User: A tryptophan sits at one end of a mostly helical site on a phage tail assembly chaperone. How does my 75-residue minibinder meet that site?

Target: MTKFVMTDKHLYWWPVTVRVPDPDNAGTFVEQSFEMQFEAQPREVLLACQERHAAATTDRERIEADKEQMRMCCRSWRGIVDERGADVPFSAERLDGLVGLPWGRAGIMTALAEANFGQEAKRGN

Starting binder: MSESLKKAGELIKAFEKALENKDIETIEEIKKAVKELAKEIKEYKIEETLDGFTALEIAYNLLYPVHNALDLKKQ

Predicted structure:
């Protein structure tokens, strides 16, 4: 029987799917994927993030709230490559950049919601 | 079922229909309605009931796909 382990941090990998506008076919999207390493957050922290997101009165405020939530919850990624196919290392600046893109923000926020509500990863099925 | 939970359910259905129809103006109105529902639940401490807390969770979580849909159309 495995004992419950009390720990300061719980890190886990979760799939992220992003629907990127296709540069070669107008009006279409290409699904691209990578994995994000999330850190599990207490429910009170999640509620505070949700409240800040809901309280924002401008798009700028909301996007900044989303960036803060992602900086709090995201610790690393794998499977993101540049146009030459080389790995792009995780950084807070690069994370902010992805969250600043509508399709990046939508993909990452959807993945976080799935992870927080216990849904299985949809990718790879 | 409480009034708040019924409103939350109605907003989900309205959003799904508006998204399917690509009705951006309706999605904007749904955004406002979801924010007002969450504000009302908090102001009157309705979240101290099970149904009220459930409705608040639904409202908060609905704002993400609502905002995502609006963001993608603005780009």
């Amino acid at each position: 029987m495995t004992k419950f382990v009390m720990t300061d941090k719980h890190l886990y990998w979760w799939p992220v799917t992003v629907r990127v506008p296709d540069p070669d076919n107008a009006g279409t999207f290409v699904e691209q994927s990578f994995e994000m390493q999330f850190e599990a957050q207490p429910r009170e922290v999640l509620l505070a993030c949700q409240e800040r997101h809901a309280a924002a009165t401008t798009d700028r405020e909301r996007i900044e709230a989303d960036k803060e939530q992602m900086r709090m919850c995201c610790r690393s990624w794998r499977g993101i490559v540049d146009e030459r196919g080389a790995d792009v290392p995780f950084s807070a600046e690069r994370l902010d950049g992805l969250v600043g893109l509508p399709w990046g923000r939508a993909g990452i926020m959807t993945a976080l919601a799935e992870a927080n509500f216990g849904q299985e990863a949809k990718r790879g099925n | 079922m409480s009034e708040s939970l019924k409103k939350a359910g109605e907003l989900i259905k309205a959003f799904e229909k508006a998204l399917e129809n690509k009705d951006i103006e309706t999605i904007e109105e749904i955004k406002k309605a979801v924010k007002e529902l969450a504000k009302e639940i908090k102001e009157y401490k309705i979240e101290e009931t099970l149904d009220g807390f459930t409705a608040l969770e639904i409202a908060y979580n609905l704002l993400y796909p609502v905002h995502n849909a609006l963001d993608l159309k603005k780009q």

Model: Mainly through its third helix, which runs from the target's Arg43, past Gln50 and His53, to that tryptophan, Trp103. All structures and binding outcomes here are computed, and none has been checked by measurement.

User: How should binder Gln75 to Ala rank against the starting design?

Model: Above it in predicted binding. Both versions of the binder's last residue rest on target Pro102, so the contacts don't explain the gain. Ala75 enters the working design, the best so far, on which each trial builds and against which it is judged.

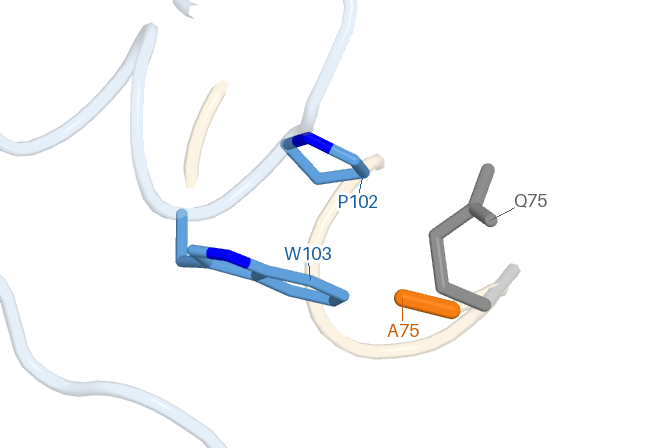
Gln75 to Ala near target Pro102 and Trp103, with the old side chain gray, the new one orange and target residues blue. Dashes in these pictures mark polar contacts in a single prediction; the description keeps to bonds found in a majority of the models.

User: True or false: Tyr64 to Gln binds less tightly than the working design.

Model: True, far less tightly in the prediction. Midway along the third helix, Tyr64 lies against target Gln50, His53 and Met109 and hydrogen-bonds to Gln69. With glutamine the binder cannot be reliably placed, perhaps for want of the ring's broad surface. Tyr64 stays.

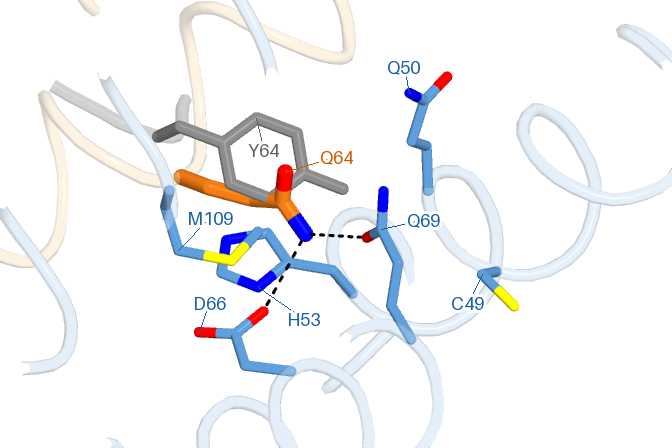
Tyr64 to Gln among target Gln50, His53, Gln69 and Met109.

User: With Leu72 to Trp and Lys74 to Asn, is binding tightened or loosened?

Model: Greatly loosened, by the look of the prediction. Near the helix's end, Leu72 touches target Pro102 and Trp103, while Lys74 pairs with target Asp59. The variant has no dependable fit and is dropped; either added bulk or lost charge could be responsible.

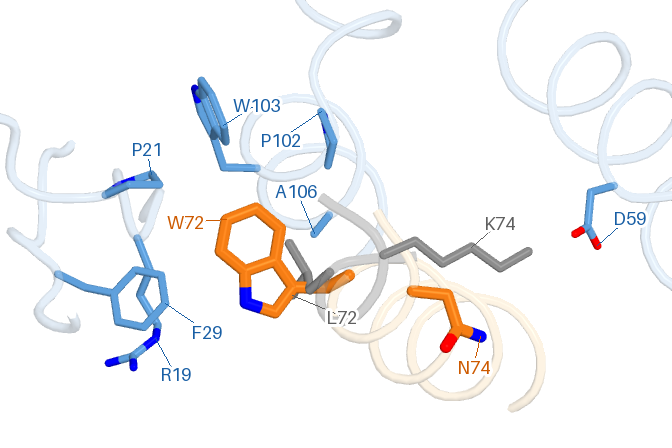
Leu72 to Trp and Lys74 to Asn near target Asp59, Pro102 and Trp103.

User: Is Tyr60 to Arg with Tyr64 to Gln a help, a hindrance or neither?

Model: A large predicted hindrance. Tyr60 covers target Leu47, Gln50, Glu51 and Ala54, one turn from binder Tyr64. Replacing both rings with flexible polar chains probably strips away central packing, and no clear binding position remains.

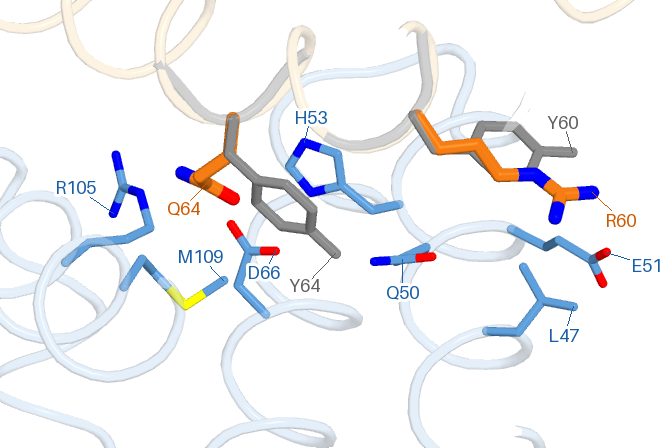
Tyr60 to Arg and Tyr64 to Gln, overlaid on the earlier pose, near target Leu47, Gln50 and His53.

User: Where should Ala69 to Glu rank?

Model: Far below the working design, as computed. Binder Ala69 is on the third helix but makes no lasting target contact, so the contacts don't explain why glutamate leaves the complex uncertain.

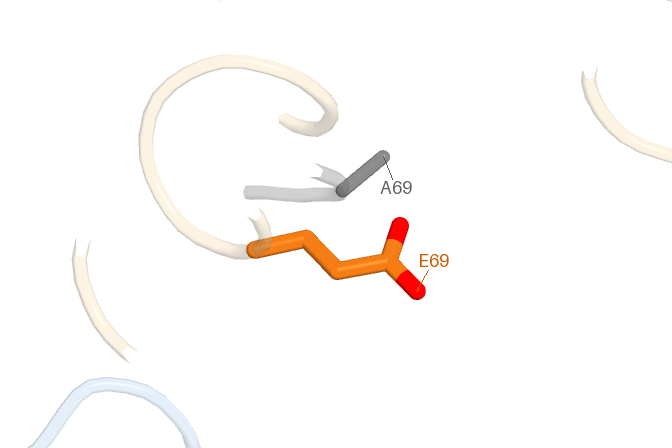
Ala69 to Glu, overlaid on the earlier pose, with no target residue close enough to draw.

User: True or false: Leu72 to Tyr with Ala75 to Ser weakens binding.

Model: True, and the predicted loss is large. Both original residues touch target Pro102, and Leu72 also meets Trp103. The variant finds no convincing placement. A ring may fit poorly at position 72, though this pair cannot isolate that.

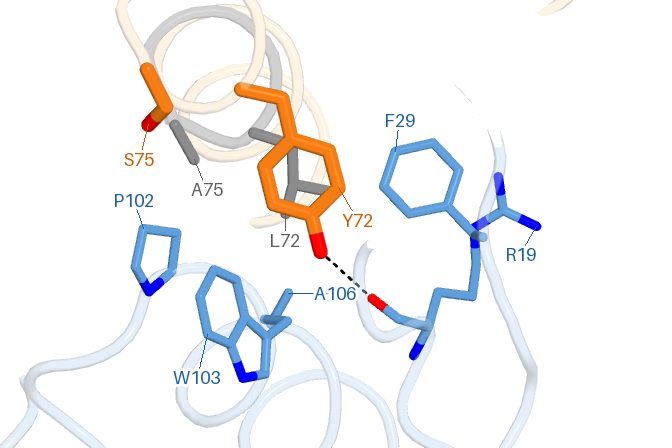
Leu72 to Tyr and Ala75 to Ser near target Phe29, Pro102 and Trp103.

User: Do Lys35 to Glu and Asp71 to Ala tighten or loosen binding?

Model: They are predicted to loosen it sharply. Lys35, on the second helix, hydrogen-bonds to the backbone of target Ala56, and Asp71, on the third, forms salt bridges with target Arg62 and Arg105. Neither replacement can do the same job, which may be why the binder has no settled position.

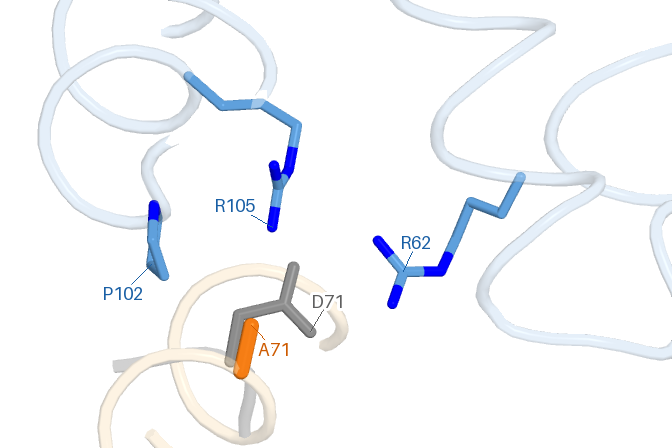
Asp71 to Ala, overlaid on the earlier pose, near target Arg62 and Arg105.

User: What is your verdict on Leu19 to Lys?

Model: A large hindrance in the model, with no trustworthy complex. Leu19, on the binder's first helix, has no regular target partner. A charge there might disturb the binder's own fold, but the contacts offer no explanation.

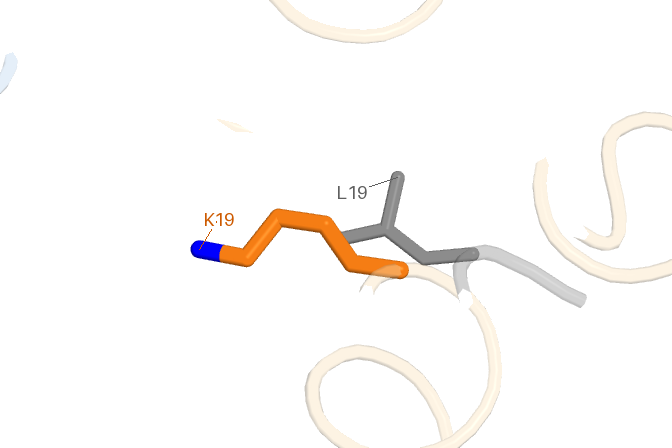
Leu19 to Lys, with no target residue close enough to draw.

User: How should Asn61 to Thr rank?

Model: Below the working design in predicted binding. This third-helix position trades a hydrogen bond to target Gln50 for contact with Phe117. The new packing apparently does not repay the lost bond, so Asn61 stays.

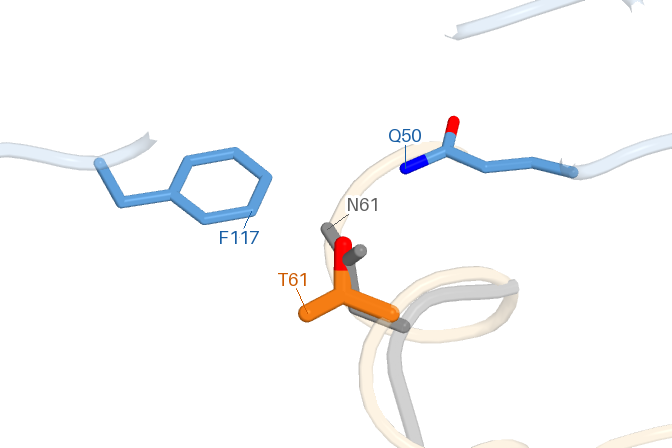
Asn61 to Thr near target Gln50 and Phe117.

User: True or false: Phe53 to Glu with Ala69 to Glu binds less tightly.

Model: False; it is predicted to bind more tightly. Binder Phe53, early in the third helix, leans on target Arg43. Glu53 only grazes that arginine, and Glu69 has no steady partner. Since Ala69 to Glu alone fares badly, Glu53 appears to make the difference, possibly through general charge attraction. Both changes are carried forward.

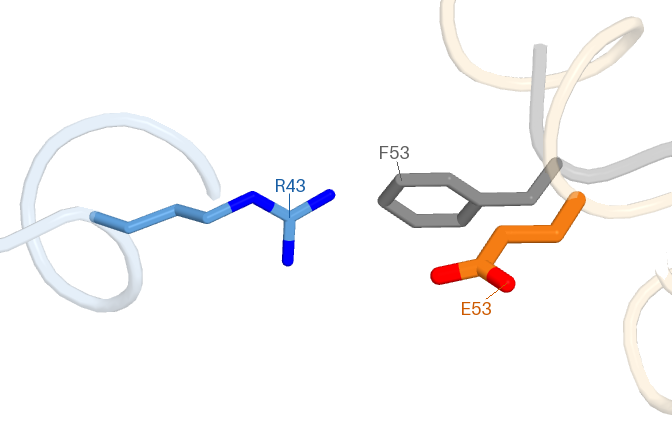
Phe53 to Glu beside target Arg43.

User: With Leu19 to Lys and Tyr64 to Gln, is binding tighter or looser?

Model: Much looser, the prediction suggests. Leu19 has no stable target contact to lose, but Tyr64's ring is removed from target Gln50, His53 and Met109. As with each change alone, the binder's placement becomes doubtful.

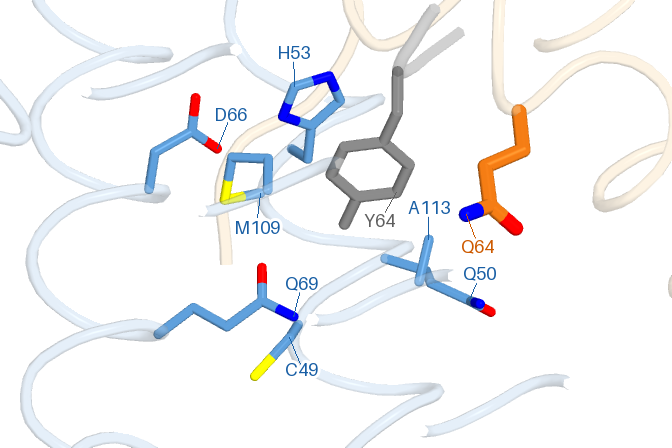
Tyr64 to Gln, overlaid on the earlier pose, near target Gln50, His53 and Met109.

User: Does Asp71 to Gln help or hinder?

Model: It greatly hinders predicted binding. Asp71 bridges target Arg62 and Arg105, whereas neutral glutamine yields no reliable complex. This suggests that the arginines need a negative charge, and polarity alone is not enough.

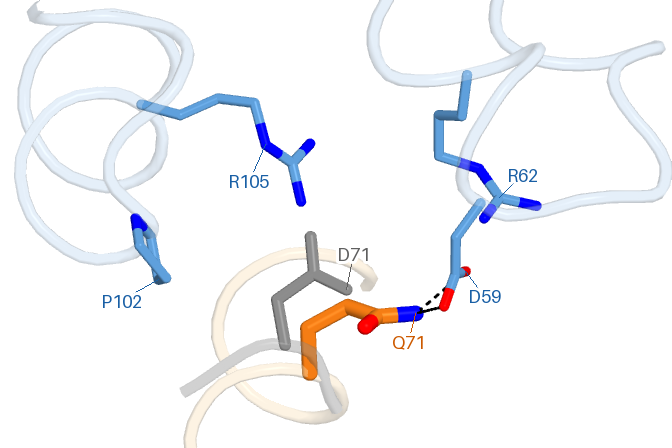
Asp71 to Gln near target Arg62 and Arg105.

User: Where does His67 to Asp rank?

Model: Below the working design, as modelled. Both residues hydrogen-bond from the third helix to target His53 and lie against it and Arg62. Aspartate even adds a salt bridge to Arg62, and some packing appears elsewhere. However, binder Lys31 now comes near that arginine, and repulsion or the missing ring may outweigh the gains. His67 stays.

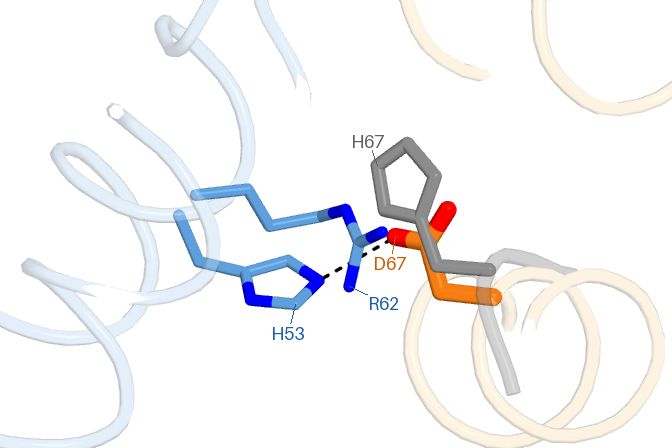
His67 to Asp beside target His53 and Arg62.

User: True or false: Asn61 to Thr with Tyr64 to Gln weakens binding.

Model: True, by a wide computed margin. Thr61 keeps the bond to target Gln50 and reaches Ala113 and Phe117. Gln64 touches target His53 and Met109 and bonds to Gln69, but lacks tyrosine's packing against Gln50. Binder Lys35 also loses its bond to the target backbone. Those losses may matter more than the new contacts, and neither change is kept.

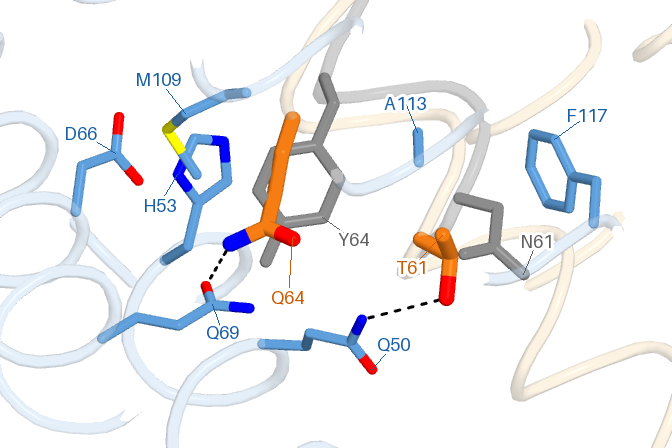
Asn61 to Thr and Tyr64 to Gln near target Gln50, His53, Met109 and Phe117.

User: Does Leu63 to Ala tighten or loosen binding?

Model: It loosens predicted binding a great deal. Leu63, in the middle of the third helix, sits against target Ala54. Alanine is probably too short to fill that space, and the variant has no well-defined fit.

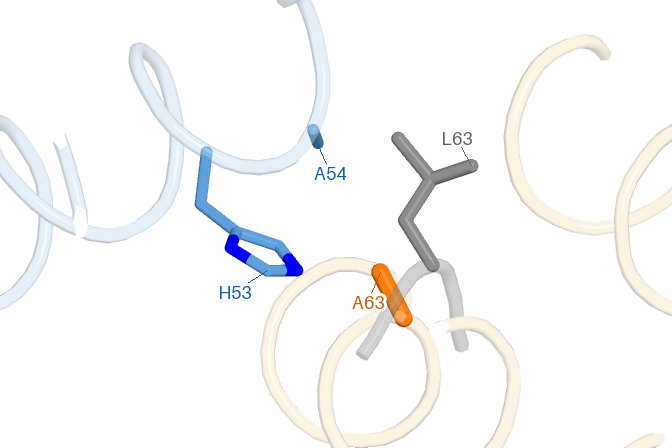
Leu63 to Ala near target His53 and Ala54.

User: Is Ala75 to Ser a help, a hindrance or neither?

Model: Neither, really, in the prediction. Ala75 now touches target Pro102 and Trp103, while serine keeps only Pro102, at no evident cost. That points toward Tyr72 as the trouble in the earlier pairing with Ser75. Ala75 stays.

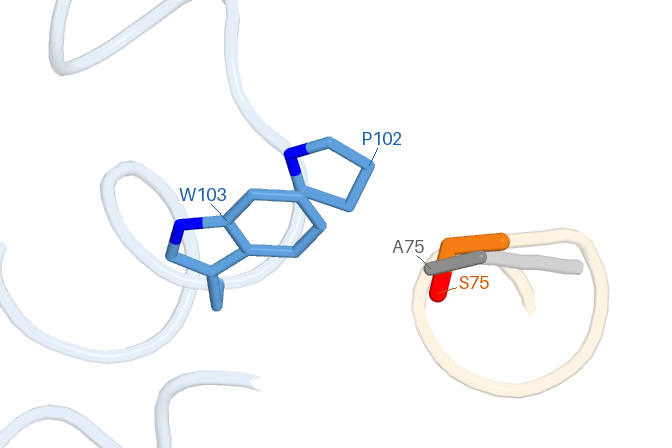
Ala75 to Ser beside target Pro102 and Trp103.

User: How should Asn68 to Trp rank?

Model: Far below the working design in expected binding. Asn68 faces target Ala106 from the third helix. Tryptophan probably overfills that spot, and no credible arrangement emerges.

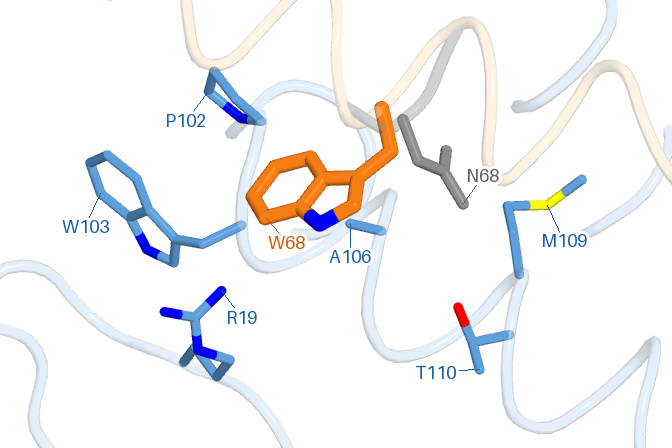
Asn68 to Trp near target Trp103, Ala106 and Met109.

User: True or false: Tyr64 to Gln with Pro65 to Leu binds less tightly.

Model: False; the modelled binding is tighter. Pro65 has no lasting target contact, whereas Leu65 reaches target Thr110 and Ala113. Gln64 retains packing against target Gln50, His53 and Met109 and hydrogen-bonds to Gln50 and Gln69. Binder Asn68 also gains a bond to target Arg105, though binder Lys35 loses its backbone bond.

Every earlier variant with Gln64 fares badly, so leucine seems to be what makes it viable, perhaps by adding nonpolar surface and relieving a proline distortion in the helix. Both changes join the working design.

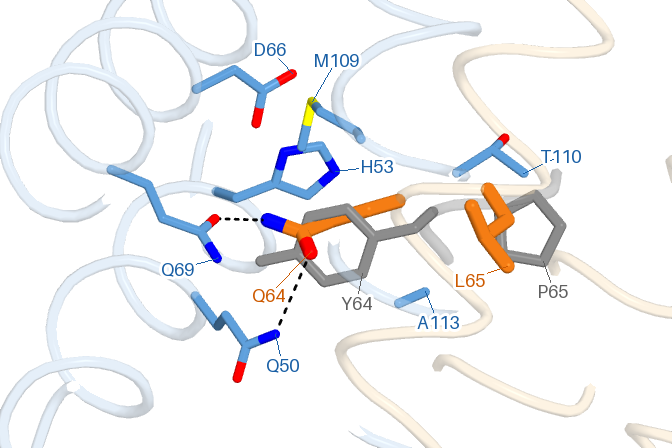
Tyr64 to Gln and Pro65 to Leu near target Gln50, Gln69, Thr110 and Ala113.

User: With Asn61 to Thr on this design, is binding tightened or loosened?

Model: Tightened, going by the prediction, and the change is kept. Thr61 preserves asparagine's hydrogen bond to target Gln50 while adding contact with Ala113 and Phe117. Binder Ile58 also meets Phe117, and Gln64 gains a bond to target Asp66. Both earlier threonine variants contain Pro65, so the altered helix may be what lets its hydroxyl and methyl groups pay off.

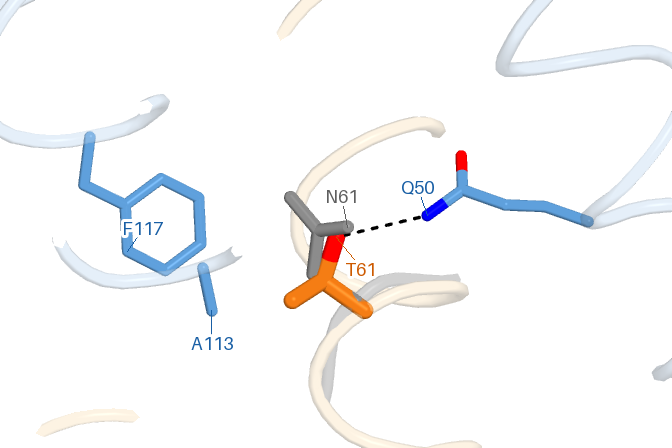
Asn61 to Thr near target Gln50, Ala113 and Phe117.

User: Which design is best overall?

Model: This last one, with a confidently modelled interface and far better predicted binding than the start. It carries Phe53 to Glu, Asn61 to Thr, Tyr64 to Gln, Pro65 to Leu, Ala69 to Glu and Gln75 to Ala.

Final binder: MSESLKKAGELIKAFEKALENKDIETIEEIKKAVKELAKEIKEYKIEETLDGETALEIAYTLLQLVHNELDLKKA

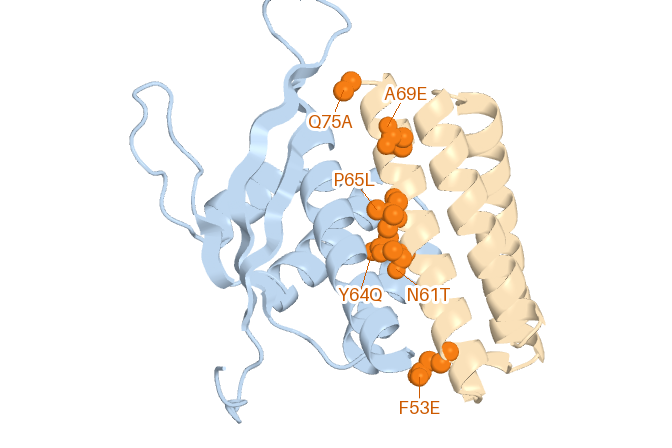
The whole final complex, with the target pale blue, the binder pale orange and side chains that differ from the start as orange spheres.

User: What does this target want from a binder?

Model: The predictions favor a helix with acidic side chains toward both ends. Binder Glu53 and Glu57 pair with target Arg43, Asp71 with target Arg62 and Arg105, and, in the final complex, Glu69 with target Arg19.

Between them, the predictions favor substantial side chains, binder Tyr60, Leu63 and His67, over the target stretch from Leu47 to Ala54. Binder Thr61, Gln64 and Leu65 appear to work as a set, combining hydrogen bonds around target Gln50 with packing from Met109 to Phe117. Beside target Pro102 and Trp103, leucine suits binder position 72 and a small residue suits 75.

In the binder, they argue against neutralizing Asp71, shortening Leu63, putting aspartate at 67 or lysine at 19, and placing large rings at 68 or probably 72. Gln64 and Thr61 are disfavored while Pro65 remains, and favored only with leucine in its place.